Designing a nanobody against a nucleotidyltransferase

The target is a nucleotidyltransferase from Ignavibacteriota: MAEIPDNVKNIIEKLISKLEINQIRIDKAILFGSYAEGKYDEWSDIDLALVSKDFSGSRFYDNLKVLDAALDIDSGISPMTYLPDDFTPDNLFVRDILRKGIQIR

The starting nanobody, numbered sequentially along its chain, is: EVQLVESGGGLVQPGGSLRLSCAASGFTFSSRVMSWVRQAPGKGLEWVSYINRRGSQKNYADSVKGRFTISRDNSKNTLYLQMNSLRAEDTASYYCARGVGLDRVDAVWGQGTLVTVSS

Here is the predicted structure of the unmutated complex.
């Protein structure tokens, strides 16, 4: 298991809990980007892929909803939201997340 | 005192371009997600675009994707929206907002700048 800061893991778990309280069930949560690659500092964004069948399918508005939930937790969360049908290796960006990411859920 | 001041709006013909600016003061601009929101006459608010703290992640509503570019200059505490290939439906007051939660207690947004796209 790749080593990530405990506070980052706690931030992600708090976000997932808040989303689930608001009836957005998170099927997968995968950390990617600088934290997943071990190239982070205190100013690095928390790049987080979130997969849920409860998302609307508009990534822009789904990301906004996640960011709104995150405002009380951490302003550095940078979400990428997906419906399960869109989170497949056919998408090269998703493939990279699946290969290099750290699955939190 | 937290302030966001939008500028750069005006009258432009369809197909034209405008660049909006938002001067921020009274908070640590570089630590905040920033967004553009617009309101067409008689319509509700529409999120246009947002950008993370470092500018490495930029997101756009489908209605503007490919035509608008959000950017920021953290050294100048300034947020930008480059608008190209403007259409009549882009006519709106454009607001710069800190974060994405407009109805939150800590919401901050400016007075707006009017963009009119008309022949």
């Amino acid at each position: 298991m790749a080593e990530i800061p405990d506070n980052v893991k706690n931030i992600i778990e708090k976000l997932i809990s808040k989303l689930e309280i608001n009836q957005i069930r998170i099927d997968k949560a995968i950390l990617f980007g600088s934290y997943a690659e071990g190239k982070y500092d205190e100013w690095s964004d928390i790049d987080l892929a979130l997969v849920s069948k409860d998302f609307s399918g508009s990534r822009f508005y789904d990301n906004l909803k996640v960011l709104d939930a995150a405002l009380d937790i951490d302003s550095g969360i940078s979400p990428m939201t997906y419906l399960p049908d869109d989170f497949t290796p056919d998408n090269l960006f998703v493939r990279d997340i699946l290969r290099k990411g750290i699955q939190i859920r | 005192e937290v302030q966001l001041v939008e500028s750069g709006g005006g009258l432009v013909q369809p197909g034209g371009s405008l660049r909006l600016s938002c001067a921020a003061s009274g908070f640590t601009f570089s630590s905040r997600v920033m967004s553009w929101v617009r309101q067409a006459p008689g319509k509700g608010l529409e999120w246009v675009s947002y950008i993370n703290r470092r500018g490495s992640q930029k997101n756009y509503a489908d209605s503007v994707k490919g035509r608008f570019t959000i950017s920021r200059d953290n050294s100048k505490n300034t947020l930008y929206l480059q608008m190209n290939s403007l259409r009549a439906e882009d006519t709106a007051s454009y607001y710069c907002a800190r974060g994405v939660g407009l109805d939150r207690v800590d919401a901050v947004w400016g007075q707006g700048t009017l963009v009119t796209v008309s022949s």

Every structure and binding outcome here is a computational prediction, not a measurement.

1. The binder's S31 makes a backbone hydrogen bond to target S75, while its R32 has no steady contact. Would the S31A/R32W variant be a stronger or a weaker candidate for binding? Stronger, the prediction suggests, and it becomes the working design. A31 keeps the bond and packs against target W43, and W32 rests on S75. This added packing in CDR1 may outweigh a few polar contacts lost elsewhere.

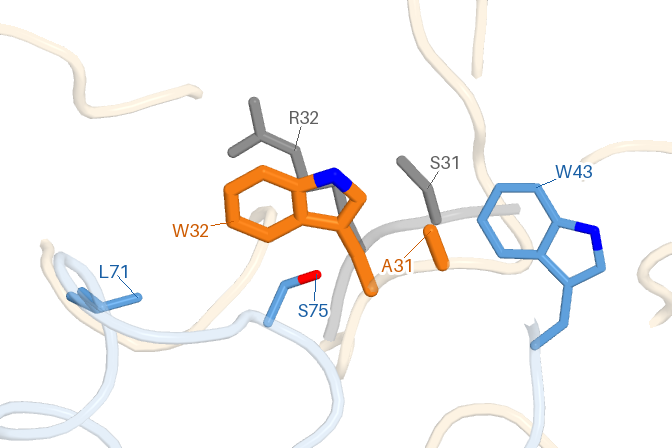
S31A and R32W near target W43, L71 and S75, with old side chains gray, new ones orange and target residues blue. Only one of the repeated predictions is pictured each time, with dashes for its possible hydrogen bonds; the discussion ignores those that don't recur across predictions.

2. The binder's W32 lies against target S75, and its N59 against target F60. What are W32T and N59K likely to do to binding? Likely diminish it greatly: no reliable pose emerges, and both are dropped. Threonine offers less surface and lysine brings charge beside an aromatic ring, so either could be responsible.

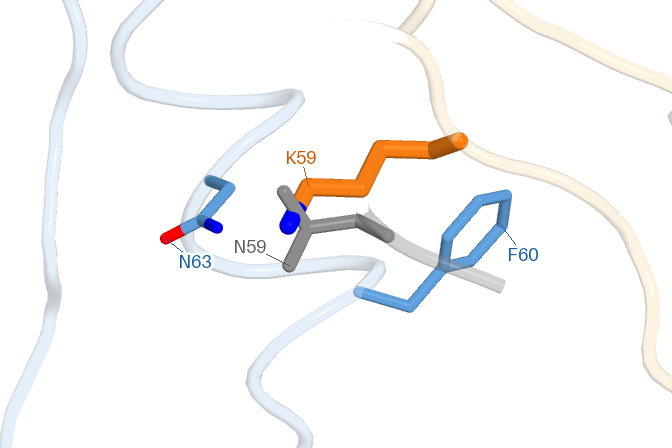
N59K near target F60 and N63.

3. In CDR2, R53 hydrogen-bonds to the target's S44, D45 and S75 and lies against G76, while G101 in CDR3 only grazes target D68 and L71. Is predicted binding diminished in the R53T/G101A variant? Yes, severely, with no dependable placement on the target. Threonine is probably too short to span arginine's partners, though alanine may also strain CDR3.

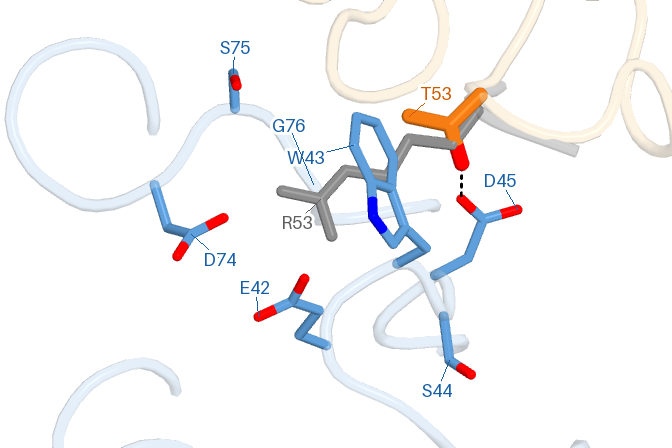
R53T beside the target loops bearing S44, D45, S75 and G76.

4. The binder's Q57 hydrogen-bonds to target strand residues D47 and S78 and touches M80; its G101 makes little contact. Do Q57F and G101K reduce the expected affinity? Yes, sharply, and the binding mode becomes uncertain. Phenylalanine cannot make glutamine's side-chain hydrogen bonds, and lysine may not fit where glycine does.

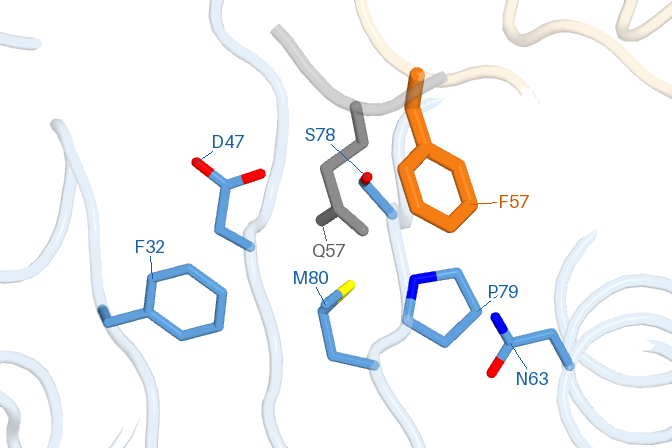
Q57F near target D47, S78, P79 and M80.

5. The binder's T28 rests on target W43, and its R54 forms a salt bridge with target D41 and a backbone bond to D45. Would T28I with R54F make a stronger or a weaker candidate? Weaker, by prediction, so the working design stands. F54 packs against W43, but I28 has no steady contact, and the binder's A31 and W32 lose their packing. The new ring apparently fails to repay these losses and the missing salt bridge.

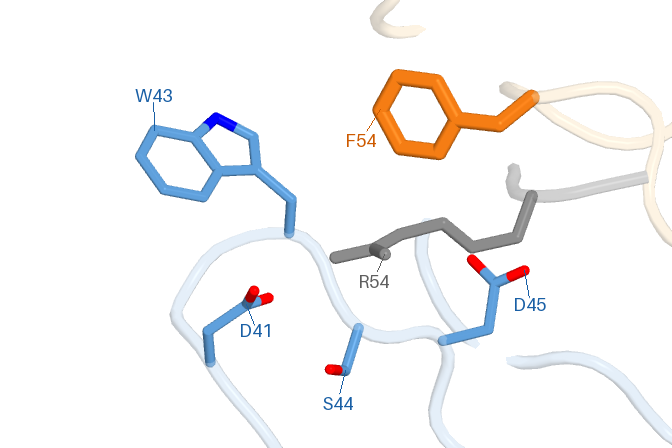
R54F near target D41, W43, S44 and D45.

6. In CDR2, Y50 covers the target's helical patch of F60, N63, L64 and L67, hydrogen-bonding to the first two, while T28 touches target W43. What are T28D and Y50R likely to do to binding? Likely diminish it a great deal, as no convincing complex forms. Both put charge against largely nonpolar surfaces, a plausible cost.

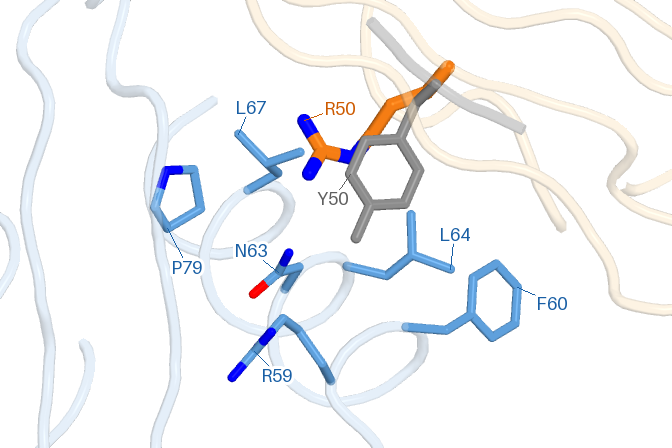
Y50R near target R59, F60, N63, L64 and L67.

7. The binder's Q57 bonds to target D47 and S78, while R104 in CDR3 lies against target L71 and forms a salt bridge with D72. Is modelled binding diminished in the Q57R/R104N variant? Yes, heavily, leaving no trustworthy pose. Asparagine cannot keep the salt bridge, and arginine may be too long for glutamine's site.

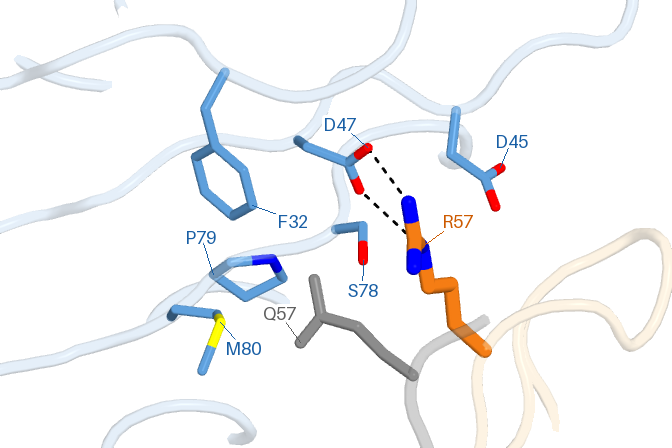
Q57R near target D45, D47, S78 and M80.

8. The binder's W32 contacts target S75, and its Y50 spans the patch around target F60 and L64. Do W32T and Y50T reduce the predicted affinity? Yes, drastically, and the nanobody finds no clear position. Replacing two large rings with small side chains probably removes too much packing.

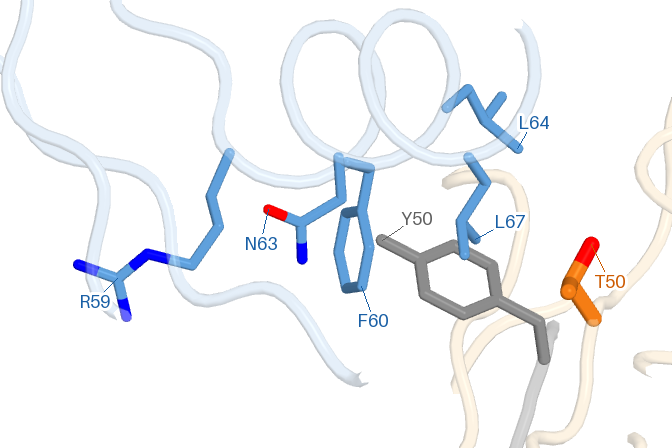
Y50T near target F60, N63, L64 and L67.

9. The binder's Y50 sits on that same patch, while its S56 just brushes target D45. Would the Y50P/S56F variant be a stronger or a weaker candidate? Much weaker, it seems from the prediction, which gives no credible pose. Proline could distort the binder's strand, and phenylalanine could crowd D45.

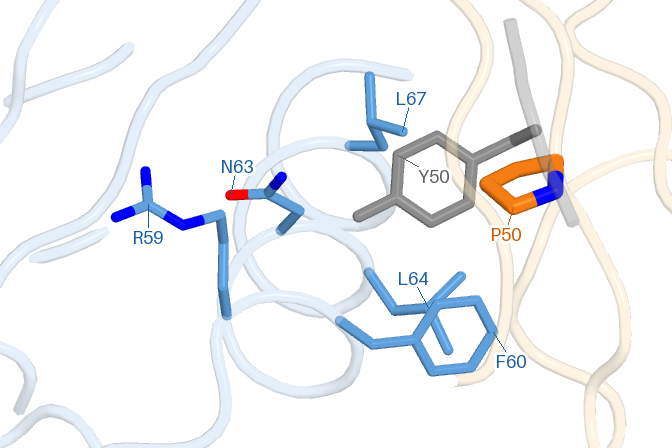
Y50P near target F60, N63, L64 and L67.

10. V100 in CDR3 nestles against the target's L64, L67 and D68. What is V100E likely to do to binding? Likely diminish it severely, with no settled pose remaining. This lone change implicates position 100 directly: a negative charge presumably suits neither the two leucines nor the acidic D68.

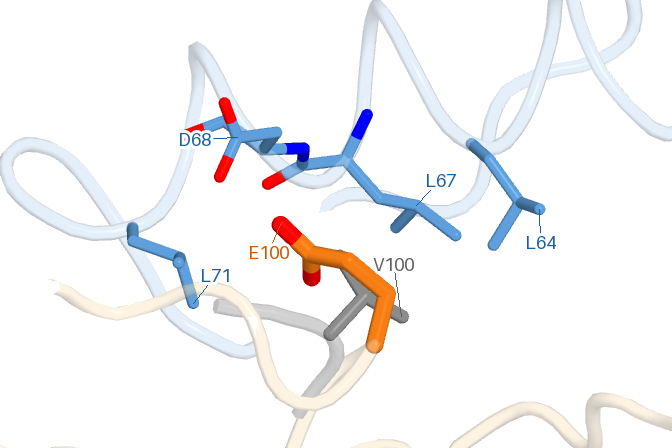
V100E, laid onto the working design's pose, near target L64, L67, D68 and L71.

11. The binder's S30 has no steady contact, and its Y50 both packs and hydrogen-bonds at the target's F60 patch. Is predicted binding diminished in the S30R/Y50L variant? No; it is enhanced, and both changes enter the working design. R30 reaches target W43, while L50 keeps contact with F60 and L64. Tyrosine's hydrogen bonds thus look dispensable if position 50 stays large and hydrophobic, though the gain may come from R30.

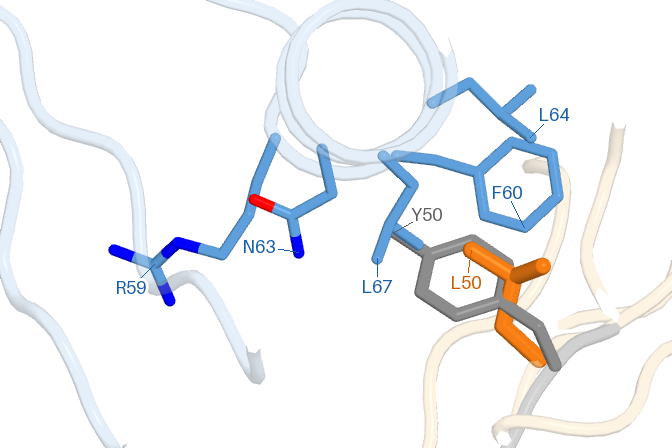
Y50L near target F60, N63, L64 and L67.

12. The binder's R30 lies on target W43, and its W32 on target S75. Do R30S and W32Y reduce the expected affinity? Yes, greatly, so neither is kept. S30 hardly reaches W43, while Y32 still packs against S75. The weakened W43 contact may matter, but earlier working designs also had S30, so the contacts do not fully explain the drop.

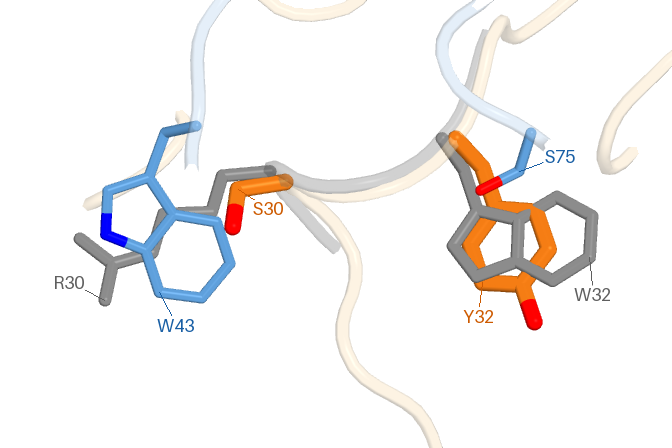
R30S and W32Y near target W43 and S75.

13. The binder's R53 still links the target's S44 and D45 to S75 and G76. Would the R53Q variant be a stronger or a weaker candidate? Far weaker, the prediction indicates, with no reliable pose. Since nothing else changes, arginine itself seems to matter. Glutamine, like threonine earlier, lacks its reach and its positive charge beside an acidic loop.

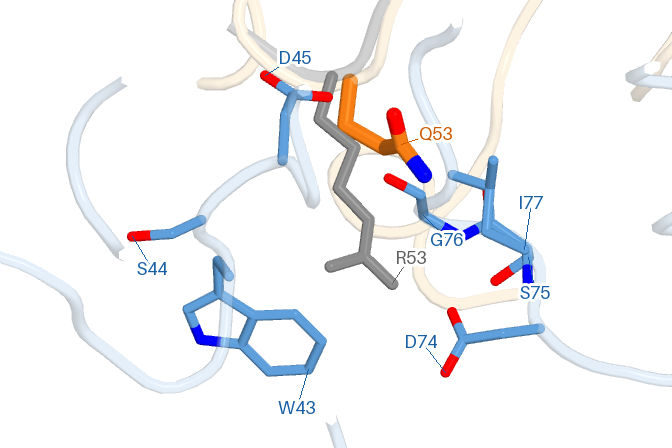
R53Q, laid onto the working design's pose, near target S44, D45, S75 and G76.

14. V33 in CDR1 touches the target's L67. What is V33L likely to do to binding? Likely enhance it, and L33 joins the working design. It contacts the same leucine, while the binder's V100 loses its contact with target D68. The longer side chain may fit more snugly, although no new partner accounts for the gain.

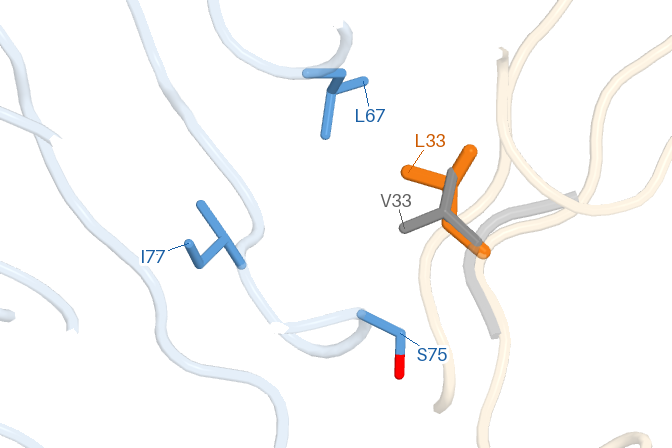
V33L near target L67, S75 and I77.

15. The binder's W32 rests on target S75, and its L50 on target F60 and L64. Is modelled binding diminished in the W32F/L50F variant? No; it is enhanced, and both are carried forward. The binder's F32 keeps the S75 contact, and F50 adds target N63 and L67. Broader coverage of the helix is a plausible reason, though the two changes are not tested separately.

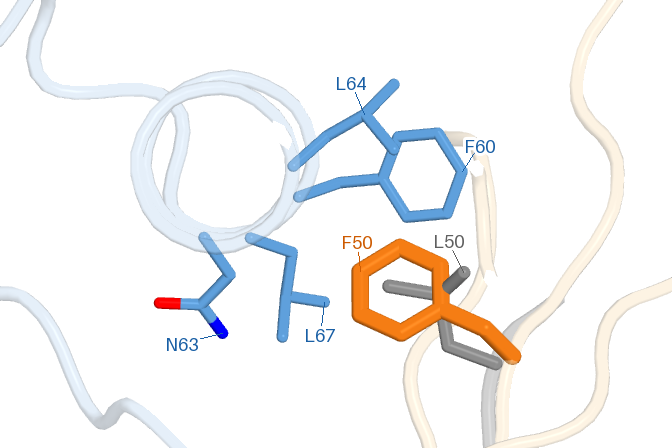
L50F near target F60, N63, L64 and L67.

16. The binder's F32 packs against target S75, and its V100 against target L64, L67 and L71. Do F32T and V100L reduce the predicted affinity? Yes, by a wide margin, and both are discarded. T32 has no steady contact, although L100 adds target D68 and the binder's R104 gains a salt bridge to it. Losing the ring may be the cost, as every candidate with T32 fares badly, but each carries a second change.

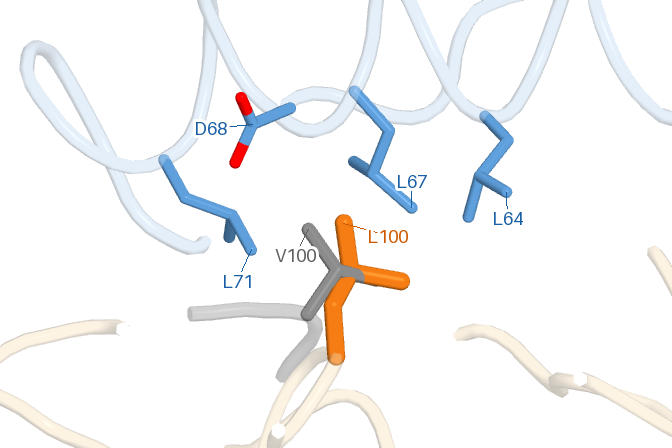
V100L near target L64, L67, D68 and L71.

The best design is candidate 15, predicted to bind far better than the start. It carries S30R, S31A, R32F, V33L and Y50F: EVQLVESGGGLVQPGGSLRLSCAASGFTFRAFLMSWVRQAPGKGLEWVSFINRRGSQKNYADSVKGRFTISRDNSKNTLYLQMNSLRAEDTASYYCARGVGLDRVDAVWGQGTLVTVSS

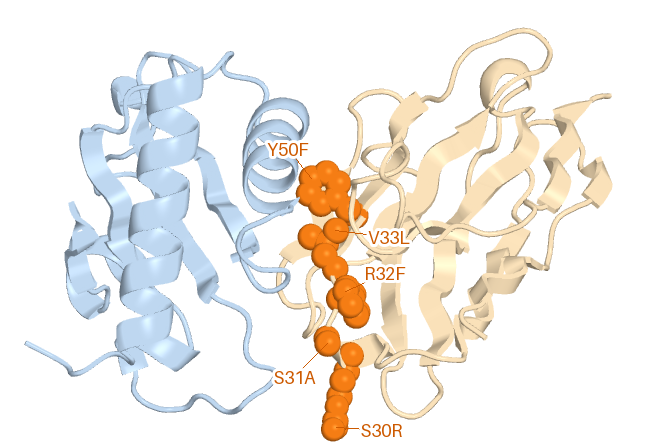
The whole final complex, with the target pale blue, the binder pale orange and side chains that differ from the start as orange spheres.

The predictions favor hydrophobic cover for the target's helical F60, L64, L67 and L71. The binder supplies it with phenylalanine at 50, leucine at 33, valine at 100 and framework W47, while R104 reaches target D72 at the edge. In CDR1, they favor R30 and A31 joining T28 against target W43, with phenylalanine or tryptophan at 32 over target S75.

The target's acidic loop and nearby strands appear to want polar partners: above all the binder's R53 at S44, D45 and S75, along with R54 at D41, N52 at D45 and Q57 at S78.

The clearest things to avoid are a negative charge at binder position 100 and a shorter, neutral residue at 53. Paired changes also argue, less firmly, against threonine or tyrosine at 32, against arginine, threonine or proline at 50, and against replacing R54, Q57, G101 or R104.